User: The target is a PH domain-containing protein from Glycomyces.

Target sequence: MNPLQRLMYGTARLPEGLRDSLRSEGIVLLAEALPGTVTFRRLKMPGQHASWKRTGIVATVALSAKRFVVYARRFKHIDVPVTEMNRYSVTAAERRPNQLAVTYDLGVTHPDWSGEVELRLRTDQAARITDLLRRYPQSHTP

Starting minibinder: MSANEKFKKLLEKFYKELKKVDPKQAKLFKEFMKLSEKKNKDILEKNGVKSDKSLIKIKKIYVLDFYAYMDDVED

Backbone model:
Amino acid sequence: MNPLQRLMYGTARLPEGLRDSLRSEGIVLLAEALPGTVTFRRLKMPGQHASWKRTGIVATVALSAKRFVVYARRFKHIDVPVTEMNRYSVTAAERRPNQLAVTYDLGVTHPDWSGEVELRLRTDQAARITDLLRRYPQSHTP
Amino acid sequence: MSANEKFKKLLEKFYKELKKVDPKQAKLFKEFMKLSEKKNKDILEKNGVKSDKSLIKIKKIYVLDFYAYMDDVED
Repeated sequence: MNPLQRLMYGTARLPEGLRDSLRSEGIVLLAEALPGTVTFRRLKMPGQHASWKRTGIVATVALSAKRFVVYARRFKHIDVPVTEMNRYSVTAAERRPNQLAVTYDLGVTHPDWSGEVELRLRTDQAARITDLLRRYPQSHTP
Repeated sequence: MSANEKFKKLLEKFYKELKKVDPKQAKLFKEFMKLSEKKNKDILEKNGVKSDKSLIKIKKIYVLDFYAYMDDVED
């Protein structure tokens, strides 16, 4: 176990209710407490503006039969159906060996906010997560 | 022992643990420690850090900053 994972595990621990719901859906992959970064680009939200900001994080990635979840700092960054990732402008793919890049747009879930959020998570499961997500058909525009 | 000396020991312990699992990251961490030595001293003094609990909290933030540094260097 990476010593940062050991140090920061609690901030990436899935809430019991969320873990139970994912378990009932059928957990396909659970990668807990992955070290990495979050980068905000062109961020505009109440009380905060930033053209670029990057910070370290520890995050949990969960894939159930129904949805893709990324949780960090006691916050659900992503919780979308596996077939709706394109609709919600969520991307998730290995960007380099052992590093998963996950992106989403704040404006999709918060119409009054704007900005791109990118999480880069270090895991030897990055390729497997990418391959599993490619297998889901994506819904077309409504 | 000063807050700065205690903090350096905490970082060295983390370095040794990191080296056991990822020598490449550990090498970058050692470089990061060297680059940040003055900044760390200034931060500890400016915030009046005295307790071991506060040092552990600052260490957590510091290690997270290291992961941002690694992505910055790799970009």

All structures and binding outcomes here are predicted rather than measured.

The first mutant carries binder substitutions E17D and K60Q. E17 touches target P3 and forms a salt bridge with R6, while K60 rests on target L7 and M8. How is the bound state affected?

Reply: It is predicted to be stabilised, and this mutant becomes the baseline. D17 keeps target P3 but loses R6, Q60 keeps both partners, and binder L64 and Y67 shift their contacts. Neutral glutamine may suit the hydrophobic patch better than lysine, though the two substitutions arrive together.

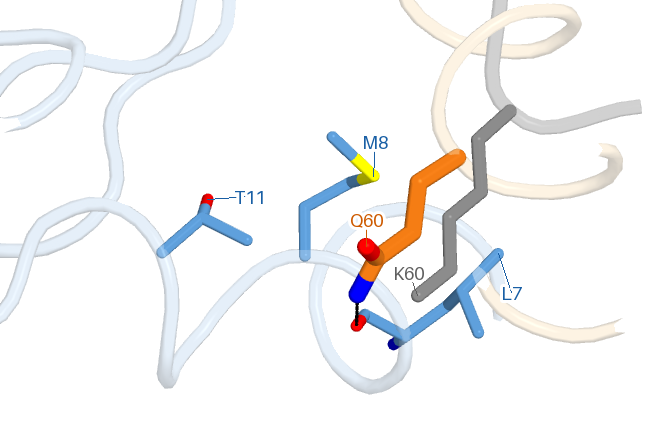
K60Q beside target L7, M8 and T11, with the old side chain gray, the new one orange and target residues blue. Here and below, any dashes link polar atoms that lie close in one sampled model; a bond that most other predictions lack is treated as absent in the text.

User: Do F14L, S54E and M70E raise, lower or preserve binding? F14 contacts target P3, L4 and L7, S54 has no steady partner, and M70 lies against target R122.

Reply: They lower predicted binding sharply. No reliable bound arrangement emerges, so contacts cannot show which substitution is responsible.

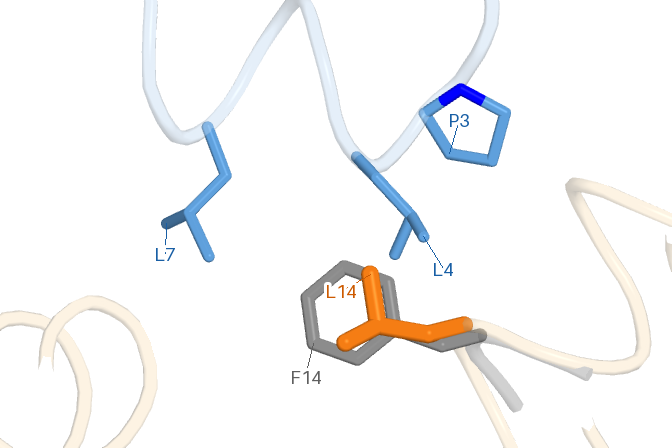
F14L overlaid on the baseline pose, near target P3, L4 and L7.

User: How would you describe the impact of F14M, Q25S and Y67I? F14 covers target P3, L4 and L7, Q25 hydrogen-bonds to target N2, and Y67 meets target P35 and V58.

Reply: Strongly negative, most likely. M14 retains only target L7, S25 loses the hydrogen bond, and I67 touches target P35 and G36. Contacts change on all three binder helices, and the losses may add up.

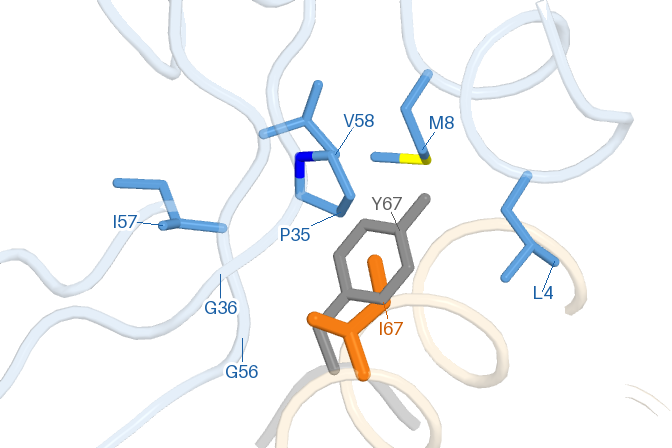
Y67I among target P35, G36, I57 and V58.

User: Does D17E alone affect binding? D17, in helix 1, touches only target P3.

Reply: It seems to: predicted binding weakens. E17 regains its salt bridge with target R6, and binder Y67 picks up target N2 and R122, while binder L64 loses target M8. That hydrophobic loss may matter, but the contacts offer no clear explanation.

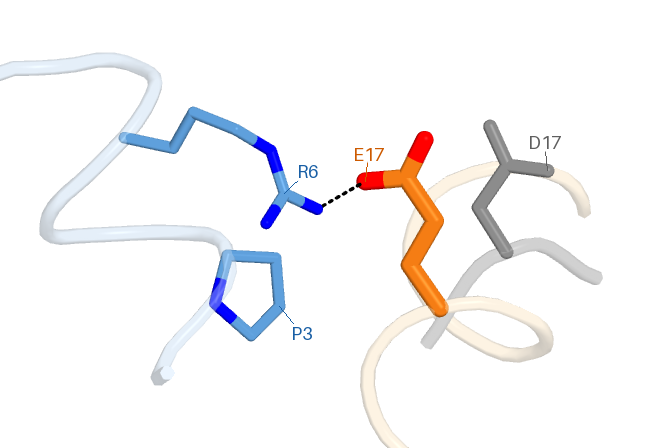
D17E beside target P3 and R6.

User: What do Q60F, L64Q and Y67S do to the bound state? Along helix 3, Q60 contacts target L7 and M8, L64 target M8, G56 and I57, and Y67 target P35 and V58.

Reply: It is predicted to be greatly destabilised, and the binder cannot be placed with confidence. Making positions 64 and 67 more polar plausibly removes hydrophobic packing, though no substitution is isolated.

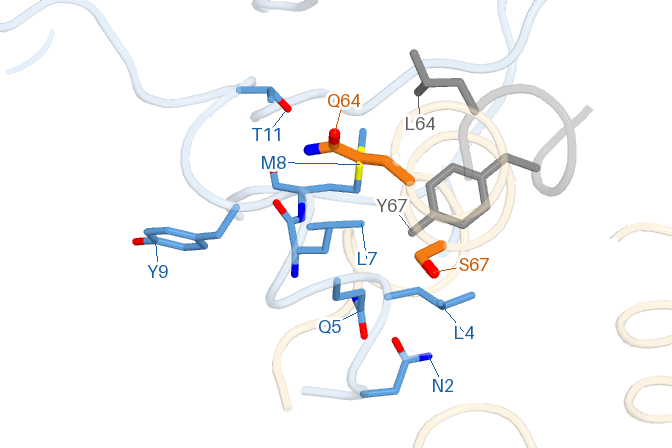
Y67S and L64Q overlaid on the baseline pose, with target L4, L7 and M8.

User: Do Q25R and Y67N raise, lower or preserve binding? Q25 bonds to target N2, and Y67 sits against target P35 and V58.

Reply: They lower it greatly in the prediction. R25 lands near target R122, N67 only grazes target P35, G36 and T37, and binder helix 1 loses contacts with target P3. Repulsion between the arginines and the missing ring may both contribute.

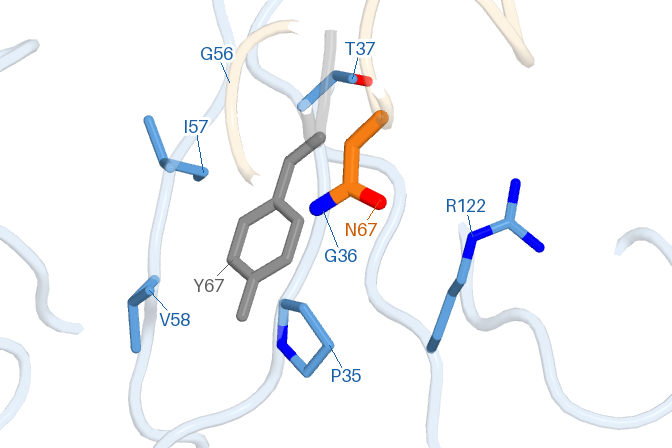
Y67N near target P35, G36, T37 and V58.

User: What is the impact of E74D? E74, at the end of helix 3, forms salt bridges with target R96 and R122.

Reply: Negative, the prediction suggests. D74 keeps target R96 but loses R122, and new contacts elsewhere do not compensate. Aspartate, one carbon shorter, probably cannot span both arginines.

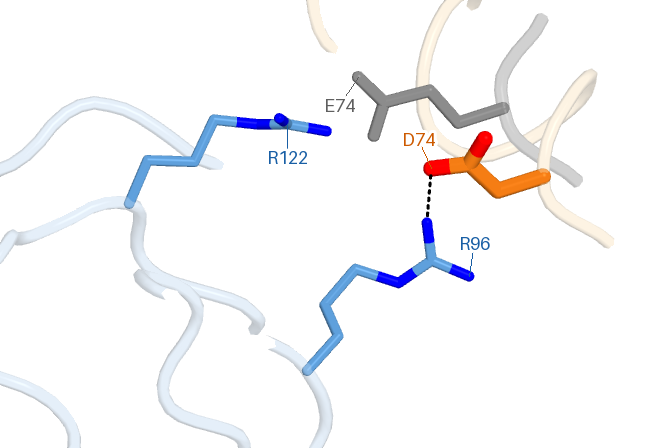
E74D with target R96 and R122.

User: Tell me whether D75L affects binding. D75, the binder's last residue, pairs with target R54 and R120.

Reply: It appears to: modelled binding weakens. L75 loses both salt bridges and merely brushes target R95 and R96. This arginine-rich patch likely prefers a negative charge to a hydrocarbon.

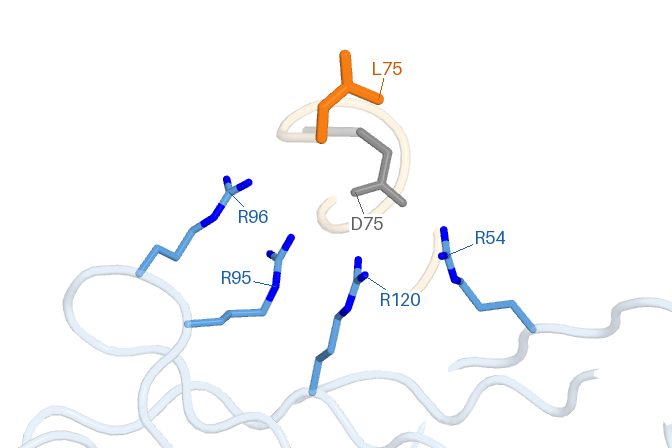
D75L among target R54, R95, R96 and R120.

User: How does the bound state respond to N47T, Q60E and M70L? N47 has no steady partner, Q60 touches target L7 and M8, and M70 touches target R122.

Reply: It is computed to be destabilised. T47 stays unengaged and L70 keeps target R122, but E60 loses target M8. A charge beside that hydrophobic patch may be unfavorable, consistent with the first mutant, although neither isolates position 60.

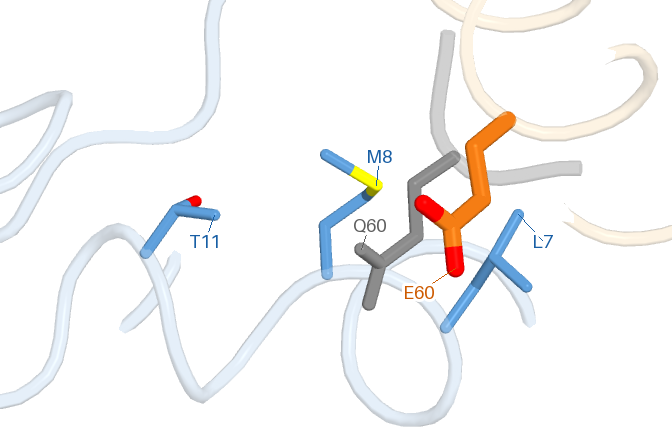
Q60E beside target L7, M8 and T11.

User: Does F14L alone raise, lower or preserve binding? F14, in helix 1, lies against target P3, L4 and L7.

Reply: It raises predicted binding, and F14L joins the baseline. L14 touches only target L4, so added contact is not the explanation; the smaller side chain may simply fit more comfortably. The second mutant's decline therefore probably involves S54E or M70E.

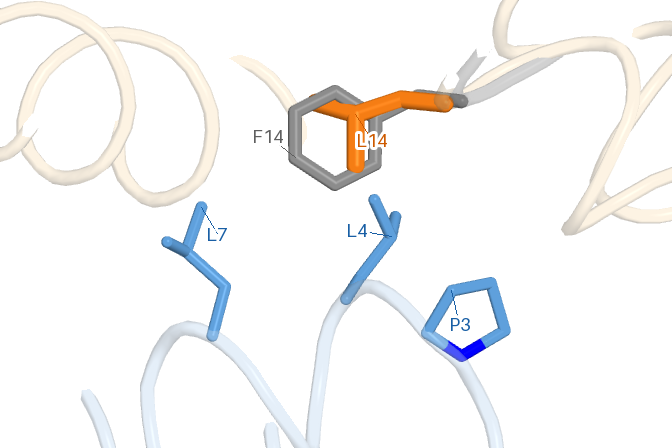
F14L beside target P3, L4 and L7.

User: How would you describe the impact of L64S, D71Q and D72W? L64 contacts target M8, G56 and I57. D71 hydrogen-bonds to target T37 and Q99, touches R54 and pairs with R122, while D72 pairs with target R54.

Reply: Negligible, by prediction, so the baseline stands. S64 hydrogen-bonds to the backbone of target G56, Q71 still meets target T37, R54 and Q99, and W72 finds no lasting partner. New contacts, including binder Y67 with target G56 and I57, may offset the lost salt bridges.

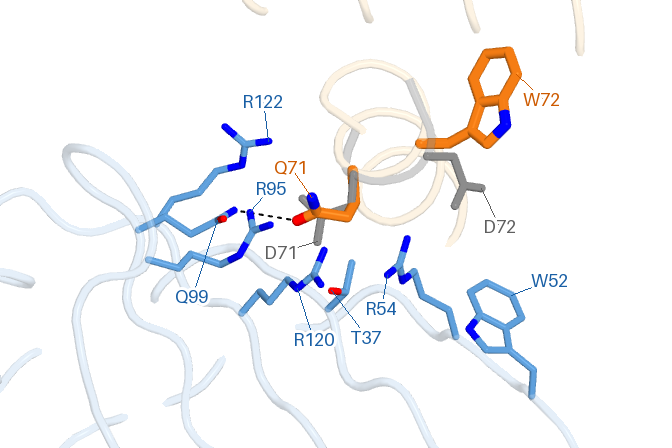
D71Q and D72W near target T37, R54, Q99 and R122.

User: Do Y67G and A68M affect binding? Y67 now contacts target L4, P35 and V58, while A68 skims target T37, R54, T55 and G56.

Reply: They seem to: predicted binding weakens drastically, leaving no dependable pose. Glycine removes the ring and may loosen helix 3, while methionine may crowd the target strand.

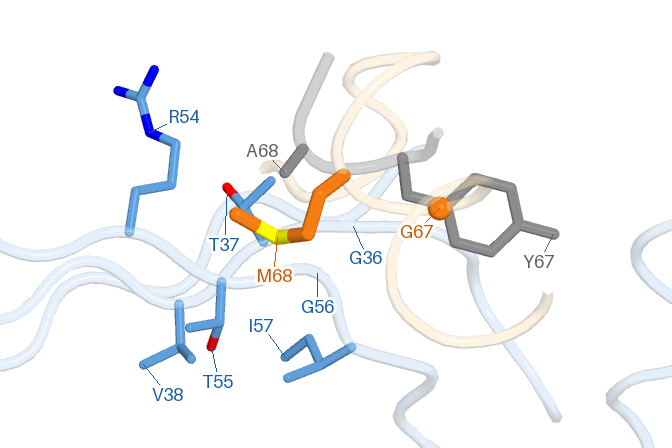
Y67G and A68M overlaid on the baseline pose, near target T37, R54, T55 and G56.

User: How would you characterise the bound state with F66I and D75Q? F66 rests on target L4, and D75 pairs with target R54 and R120.

Reply: It is heavily destabilised in the prediction, with no trustworthy placement. Losing aromatic packing on one patch and charge on another could explain this, but their shares are unknown.

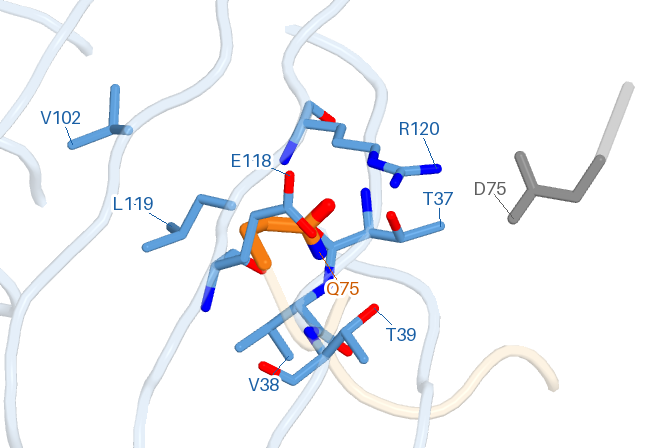
D75Q overlaid on the baseline pose, with target T37, T39 and R120.

User: Do A68S and D71Q raise, lower or preserve binding? A68 lightly contacts target T37 and R54 through G56, and D71 engages target T37, R54, Q99 and R122.

Reply: They roughly preserve predicted binding, and the baseline is unchanged. S68 settles against target T55. Q71 again loses the salt bridge to target R122 but keeps the Q99 hydrogen bond, suggesting that charge is dispensable here.

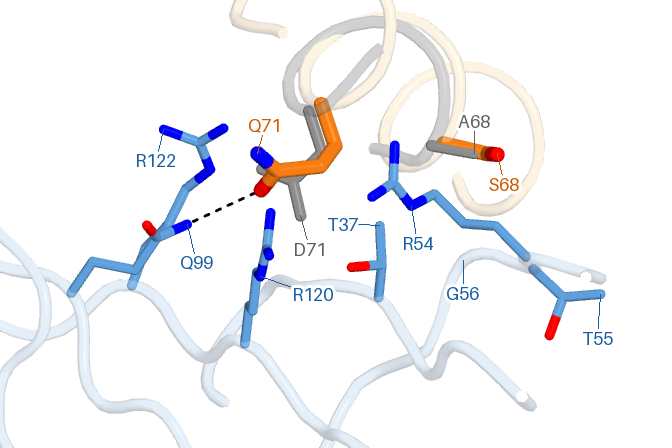
D71Q and A68S near target T37, R54, T55 and Q99.

User: What is the impact of D17E, N40Y and K59A? D17 touches target P3, N40 in helix 2 has no steady partner, and K59 in helix 3 leans on target L7.

Reply: Positive, the prediction suggests, and all three enter the baseline. E17 restores the salt bridge with target R6, Y40 stays unengaged, and A59 hardly reaches target L7. Since D17E alone is unfavorable in the earlier baseline, the gain may come from its companions or depend on binder L14. The contacts do not settle it.

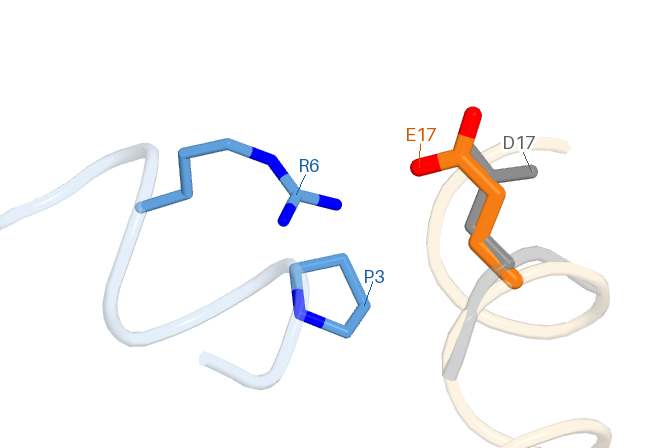
D17E with target P3 and R6.

User: Do M70Q, E74V and D75K affect binding? M70 touches target R122, E74 pairs with target R96 and R122, and D75 with target R54 and R120.

Reply: They seem to: computed binding weakens. Q70 keeps target R122, but V74 only grazes target R96. K75 makes a backbone hydrogen bond with target R96 while bringing its positive charge near R54. Lost salt bridges and repulsion are the likely causes.

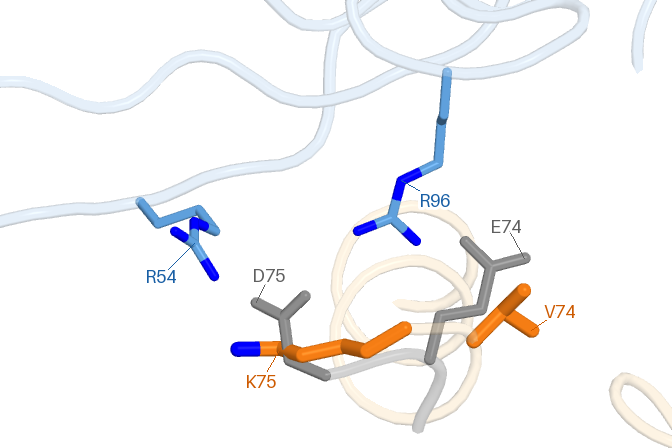
D75K and E74V near target R54 and R96, with the baseline binder overlaid on the mutant's pose.

User: Which design ranks highest, and what does this target want from a binder?

Reply: The design carrying F14L, N40Y, K59A and K60Q, with E17 as at the start. It is predicted to bind far better than the starting design, with a confidently modelled interface.

Its sequence: MSANEKFKKLLEKLYKELKKVDPKQAKLFKEFMKLSEKKYKDILEKNGVKSDKSLIKIAQIYVLDFYAYMDDVED

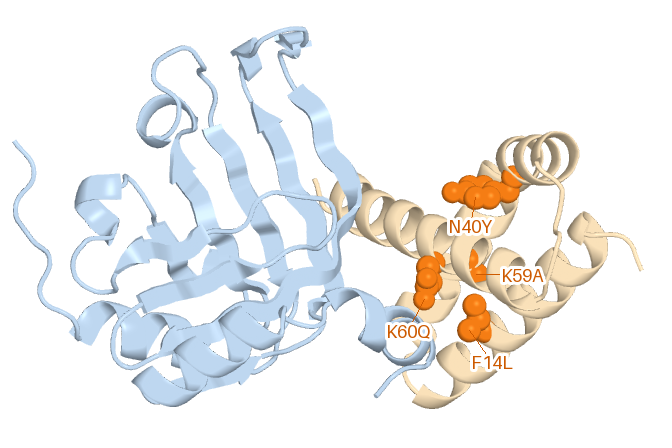
The final complex, with the target pale blue, the binder pale orange and side chains that differ from the start as orange spheres.

The predictions favor mostly hydrophobic cover for the target helix bearing P3, L4, L7 and M8. Binder L14, L18, F29, I56, V63, L64 and F66 supply it, with leucine preferred over phenylalanine at 14. Neutral Q60 hydrogen-bonds to the backbone of target L7, and Q25 bonds to target N2.

Against target P35 and V58, they favor keeping binder Y67. Every mutant lacking this ring fares far worse, although each carries other substitutions too.

Facing target R54, R96, R120 and R122, they favor an acidic binder end, with glutamate's reach at 74 and aspartate at 75. Binder positions 71 and 72 appear more tolerant. The predictions argue against shortening E74, placing a neutral or positive residue at 75 and, less certainly, putting a charge at 60.